Scientist: A phenylalanine stands out on one helix of this site, the lone aromatic ring in a nonpolar patch with acidic residues nearby. The target is a ROK family protein from Cytophagales, and the binder is a 77-residue minibinder.

The target sequence is: MEELRAAAEAVRQQLNVPAFDEAAVQILAEFIEKQRHDIGDADKVNVVSALGSFLGECIIRAFGGCWIHNEAGVVGIQLGAHTFVRPFEHVDRQLTHGLAESVSGFYQSVPSRLTAQPARRLTWIPLPLPTTARRPLTR

The starting binder is: SKERWRFFKFADKETGNIVAGFGRFTEEEAKEIKRKIREIMEKYKNDPEKIAEELDKLIAKYPDSKAVRDYPYKKNQ

Modelled complex:
Amino acid sequence: MEELRAAAEAVRQQLNVPAFDEAAVQILAEFIEKQRHDIGDADKVNVVSALGSFLGECIIRAFGGCWIHNEAGVVGIQLGAHTFVRPFEHVDRQLTHGLAESVSGFYQSVPSRLTAQPARRLTWIPLPLPTTARRPLTR
Amino acid sequence: SKERWRFFKFADKETGNIVAGFGRFTEEEAKEIKRKIREIMEKYKNDPEKIAEELDKLIAKYPDSKAVRDYPYKKNQ
Repeated sequence: MEELRAAAEAVRQQLNVPAFDEAAVQILAEFIEKQRHDIGDADKVNVVSALGSFLGECIIRAFGGCWIHNEAGVVGIQLGAHTFVRPFEHVDRQLTHGLAESVSGFYQSVPSRLTAQPARRLTWIPLPLPTTARRPLTR
Repeated sequence: SKERWRFFKFADKETGNIVAGFGRFTEEEAKEIKRKIREIMEKYKNDPEKIAEELDKLIAKYPDSKAVRDYPYKKNQ
């Protein structure tokens, strides 16, 4: 938790943005597009970690939620009861594919993901529903 | 040597001190700044305000594109 916030703050300061908002995500998308060829293979995992922490903070500030490890061990943000998003993966997609997979496009899609009905539920679900804070990320 | 975007993170679980930095560094600059960050964090491990002061002095030796930040230090600004 504290490590993710520290990484996000380091990126915020480097990008020289005053807040973790939609404008900051647009600046992040521009930064990635301009700089993605200046990231060495040995640094890519750590840079994805930093930029994804920043994107995740922007998502949390706008839409709520918390960082978790899901049941598969993947780090992401739980939004409400049914939506899990992966900011690190979306940063990696733009680093690899460019603006066709932009983090700004992902950020703008989050409201639709929150209001979309869950994928078809052909089985009964347990009641009561599980809480969202199963295993919060503490690192 | 070529400057590339690099991210550094140092977390001391014993004290809870965390230092993170994101910027452009050559490989040699990255090695040197990491060494200095580790030395500052160890020397002043019980004094996070002093760590922040020493990191500010360290950062001042680099252009803005080479920023290093301490998350607890920025909480009150």

How do they meet?

Colleague: Every structure and outcome here is computed, not measured. The binder lays its strands across the target's helices and a loop, with its Trp5 and Phe22 against that ring, Phe31. Each variant is compared with the reference, the best design so far.

Scientist: How does p.Arg24Asn fare?

Colleague: It is a far poorer predicted binder. Arg24, on the binder's second strand, forms a salt bridge with target Asp38, and with asparagine no reliable pose emerges. A short, neutral amide cannot replace that pairing, though it may also suit the strand less well.

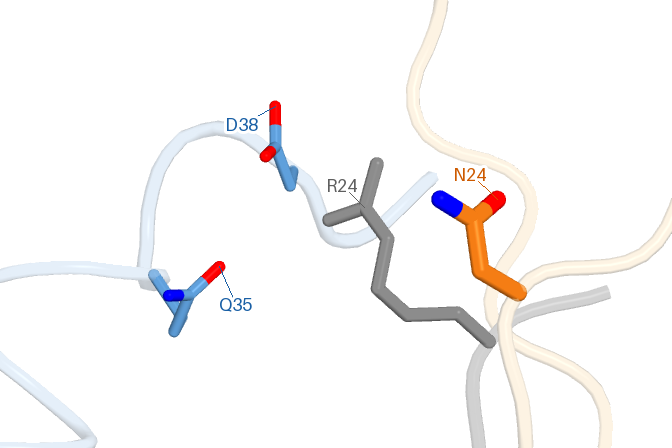
The p.Arg24Asn variant laid onto the earlier pose, with the old side chain gray, the new one orange, and target Gln35 and Asp38 blue. Dashes in these pictures mark polar contacts in a single prediction; the text counts only contacts that most of the models share.

Scientist: And p.Gly23Asp?

Colleague: Far inferior by the score. Binder Gly23, on the same strand, only grazes target Gln14, and the variant cannot be placed with confidence. Perhaps there is little room for a side chain.

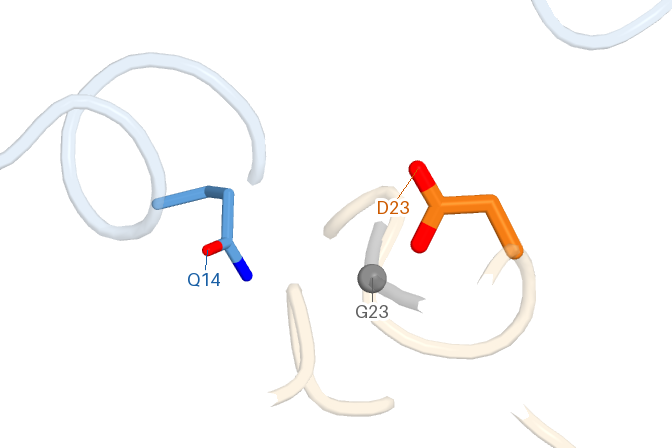
The p.Gly23Asp variant laid onto the earlier pose, beside target Gln14.

Scientist: What about p.Gly23Asn?

Colleague: That too is a much poorer predicted binder, with no dependable pose. Asparagine is uncharged, so added bulk or lost backbone freedom explains both results better than charge does.

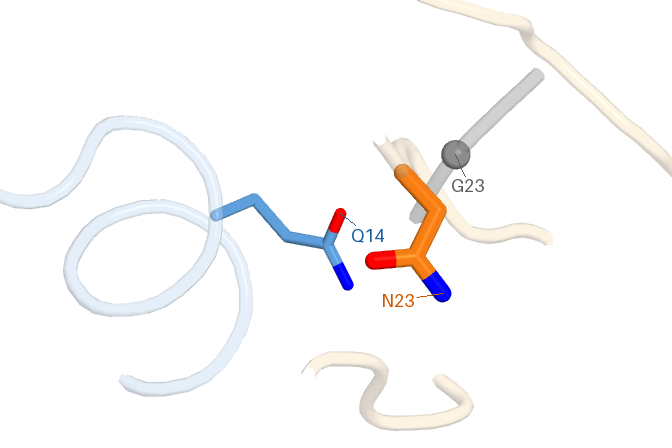
A close-up of p.Gly23Asn with target Gln14.

Scientist: What does p.Arg6Lys do?

Colleague: By the score, it is greatly inferior. Arg6, on the binder's first strand, makes a salt bridge to target Asp43, while the lysine variant's placement is uncertain. Positive charge alone seems insufficient, so arginine's reach and flat guanidinium group may matter.

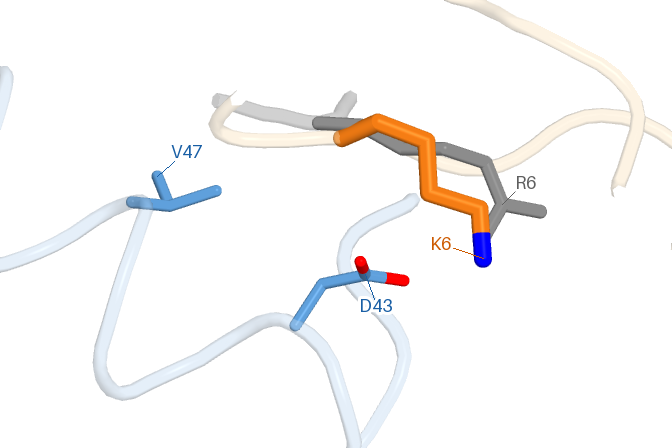
The p.Arg6Lys variant laid onto the earlier pose, with target Asp43 and Val47.

Scientist: How about p.Asp70Val?

Colleague: It is a better predicted binder and becomes the reference. Neither residue at this third-strand position touches the target consistently here, and binder Arg69 loses its hydrogen bond to target Gln13, so the contacts don't explain the gain. Valine generally favors strands more than aspartate does, which may steady the sheet.

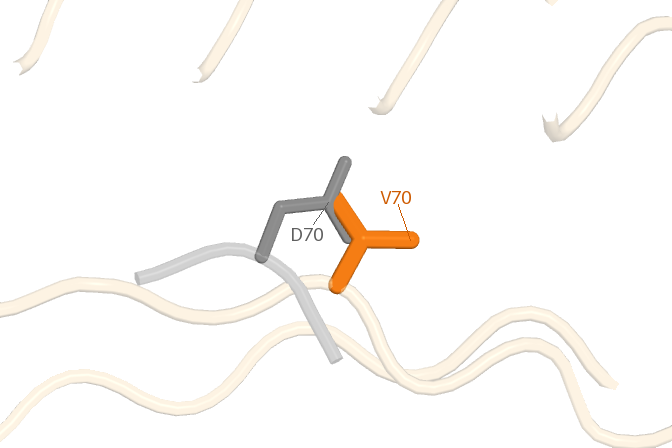
A close-up of p.Asp70Val, with no target residue near enough to draw.

Scientist: And next door, p.Arg69Leu?

Colleague: Superior by the score, so it is carried forward with Val70. Arginine rests against target Gln13, whereas leucine only brushes it. Binder Phe22 also loses contact with target Ala10, and binder Arg24 its salt bridge to target Asp38. These losses leave the improvement unexplained, but suggest that p.Arg24Asn costs more than that bridge alone.

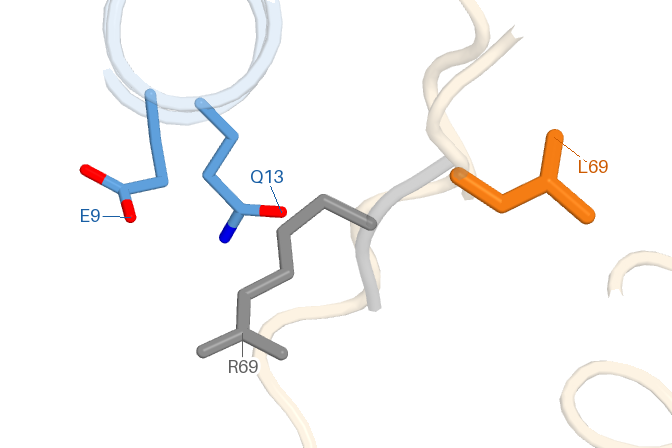
A close-up of p.Arg69Leu with target Glu9 and Gln13.

Scientist: What happens with p.Arg6Tyr?

Colleague: This variant is a poorer predicted binder. Tyrosine still lies against target Asp43 but loses the salt bridge. Elsewhere, binder Arg4 gains contact with target Ile39, and binder Arg24 meets target Asp38 and hydrogen-bonds to target Gln35. Apparently these do not make up for the missing charge pair.

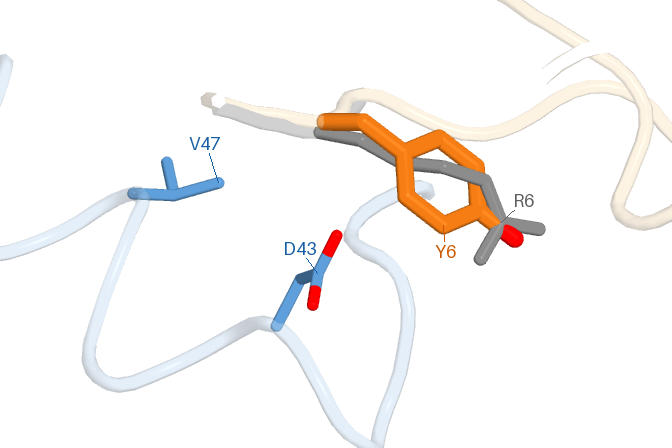
A close-up of p.Arg6Tyr with target Asp43 and Val47.

Scientist: And the combination p.Glu3Lys/p.Pro72Glu?

Colleague: Together they give a better predicted binder, the new reference. Binder position 3, in a loop, has no lasting target contact before or after. On the third strand, Glu72 settles against target Ala6, where proline had no stable contact. Binder Arg24 regains its bridge to target Asp38, and binder Lys66 gains a backbone hydrogen bond to target Gln14. Neither substitution is tested alone, so neither can take the credit.

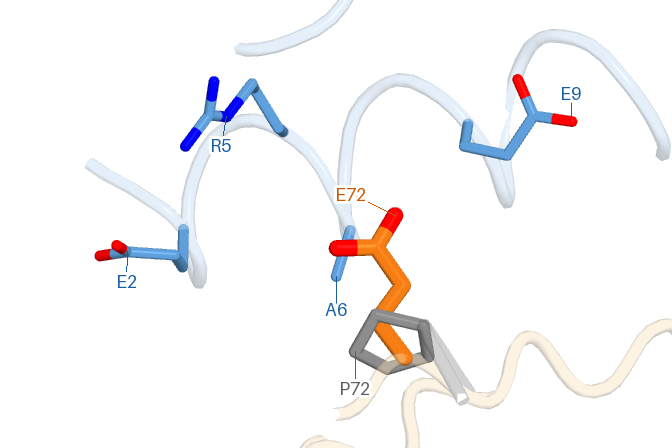
A close-up of p.Pro72Glu with target Glu2, Arg5, Ala6 and Glu9.

Scientist: Where does p.Phe7Glu rank?

Colleague: It is far inferior by the score. Phe7, on the binder's first strand, covers target Ala7, Asn46, Val47 and Ala50, and glutamate keeps only Asn46 and Ala50. Binder Lys9 also trades its salt bridge with target Glu3 for a hydrogen bond to target Ser49. A carboxylate probably sits badly on this largely nonpolar surface.

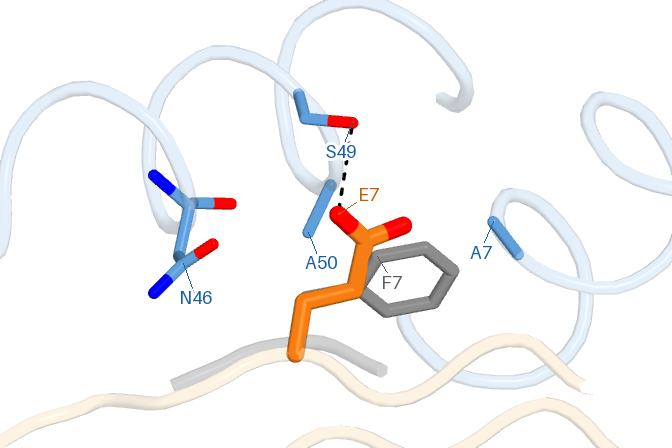
The p.Phe7Glu substitution, with the old binder laid onto the new pose, near target Ala7, Asn46, Ser49 and Ala50.

Scientist: And p.Phe7Trp?

Colleague: A much poorer predicted binder, with no trustworthy pose. Tryptophan is aromatic but larger, so the spot that phenylalanine fills appears to select for size and shape as well as nonpolar character.

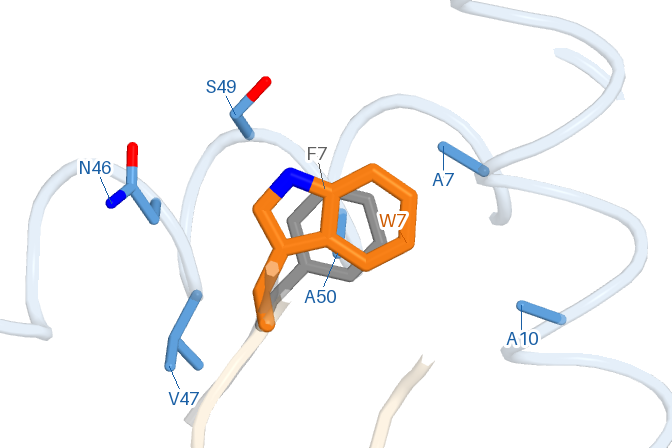
A close-up of p.Phe7Trp with target Ala7, Ala10, Asn46, Val47, Ser49 and Ala50.

Scientist: What of p.Phe22Asn?

Colleague: The score rates it greatly inferior. From the binder's second strand, Phe22 nestles among target Val11, Gln14, Phe31, Val47 and Leu51, with a backbone hydrogen bond to Gln14. The variant finds no convincing placement, plausibly because a small polar amide leaves that hydrophobic patch unfilled.

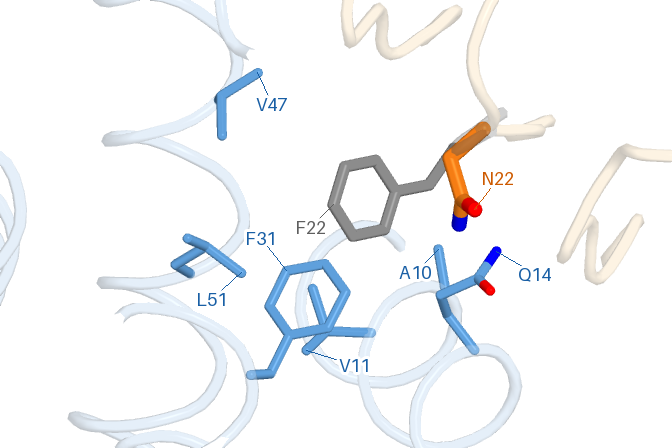
The p.Phe22Asn variant laid onto the earlier pose, among target Ala10, Val11, Gln14, Phe31, Val47 and Leu51.

Scientist: How does p.Arg6Asn compare?

Colleague: It is a far poorer predicted binder. Both the packing and the salt bridge with target Asp43 disappear. Binder Arg4 and Trp5 also stop packing against target Asp38, and binder Phe7 against target Val47. Of the replacements here, tyrosine costs least against its own reference, hinting that a long side chain with a flat end helps, ideally with a positive charge.

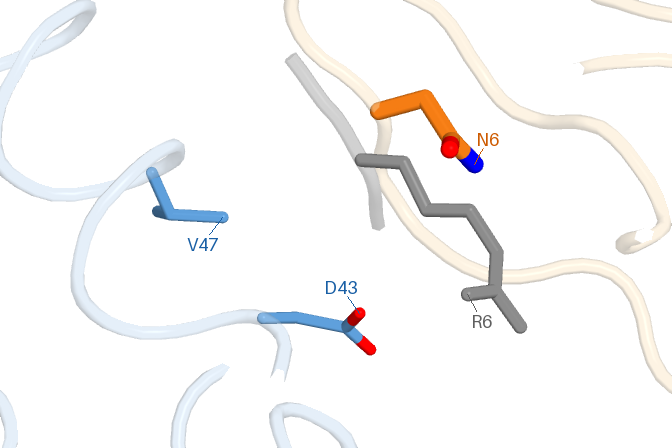
A close-up of p.Arg6Asn with target Asp43 and Val47.

Scientist: And p.Ala20Arg?

Colleague: By the score, far inferior. Ala20, on the binder's second strand, sits against target Ala6, and with arginine the pose becomes uncertain. Facing alanines imply a close approach, probably too tight for a long, charged side chain.

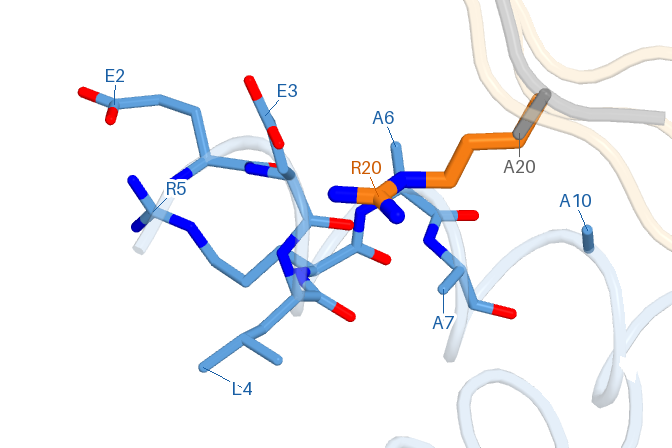
The p.Ala20Arg variant laid onto the earlier pose, with target Glu2 through Ala7, and Ala10.

Scientist: What does p.Ala11Gly do?

Colleague: It is about equal by the score, so the reference stays. Ala11, on the binder's first strand, touches target Glu3, and glycine makes no persistent contact. That methyl group seems to contribute little.

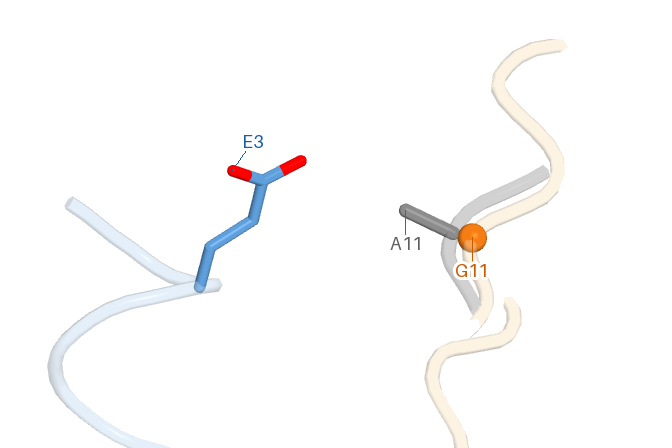
A close-up of p.Ala11Gly with target Glu3.

Scientist: How about p.Lys2Arg?

Colleague: A comparable predicted binder, and it is not kept. In the reference, this binder loop lysine has no regular partner on the target, and arginine merely skims target Asp38, apparently too lightly to matter.

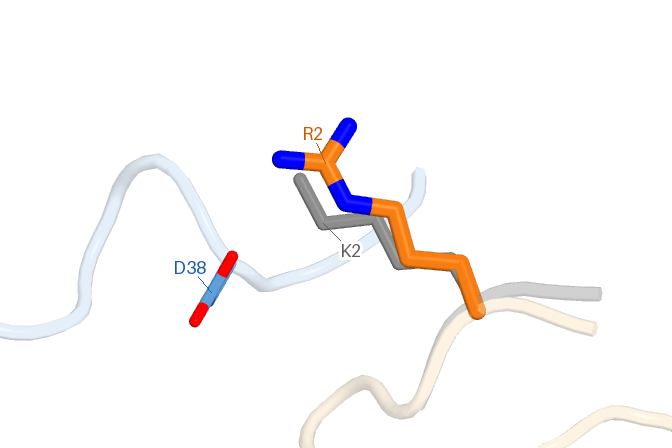
A close-up of p.Lys2Arg with target Asp38.

Scientist: And p.Val68Ile?

Colleague: It is roughly level by the score, and the reference is unchanged. Either residue on the binder's third strand lies against target Ala10, Gln13 and Gln14. Binder Arg4 picks up a contact with target Gly40, but the similar branched side chains seem to do the same job.

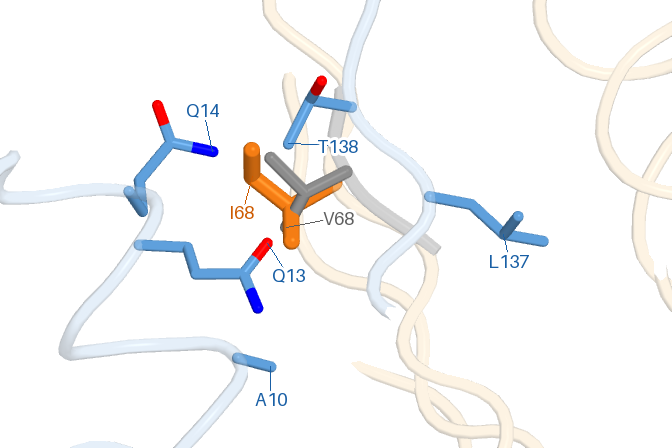
The p.Val68Ile substitution, with the old binder laid onto the new pose, near target Ala10, Gln13, Gln14, Leu137 and Thr138.

Scientist: Which design is best overall?

Colleague: The one carrying p.Glu3Lys/p.Arg69Leu/p.Asp70Val/p.Pro72Glu. It is a far better predicted binder than the start, with a confidently modelled interface in which its Val70 now rests on target Ala6, Glu9 and Ala10.

Its sequence is: SKKRWRFFKFADKETGNIVAGFGRFTEEEAKEIKRKIREIMEKYKNDPEKIAEELDKLIAKYPDSKAVLVYEYKKNQ

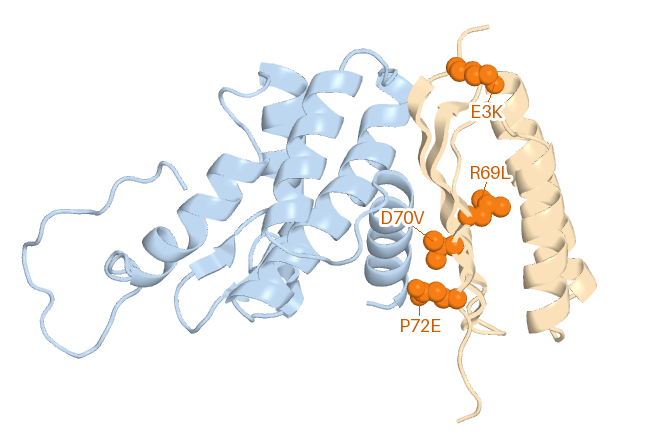
The whole final complex, with the target pale blue, the binder pale orange, and side chains that differ from the start as orange spheres.

Scientist: So what does this target want from a binder?

Colleague: The predictions favor a sheet with an aromatic center and basic side chains facing the surrounding acids. That means phenylalanine at binder position 22, for the patch around target Phe31, and at position 7, between target Ala7 and Ala50. They favor arginine at binder positions 6 and 24, facing target Asp43 and Asp38. Binder Trp5 lies against target Phe31 and hydrogen-bonds to target Gln35, though no variant tests it.

They also favor keeping binder Ala20 and Gly23 small. On the binder's third strand, they favor valine or isoleucine at 68, leucine at 69 and valine at 70, while Glu72 is supported only together with Lys3 in the loop. Binder positions 2 and 11 tolerate the modest substitutions tried.

By these predictions, the things to avoid are adding bulk at binder positions 20 and 23, making either phenylalanine polar, and replacing Arg6 or Arg24. Even lysine for Arg6 or tryptophan for Phe7, conservative as they look, gives a far poorer predicted binder.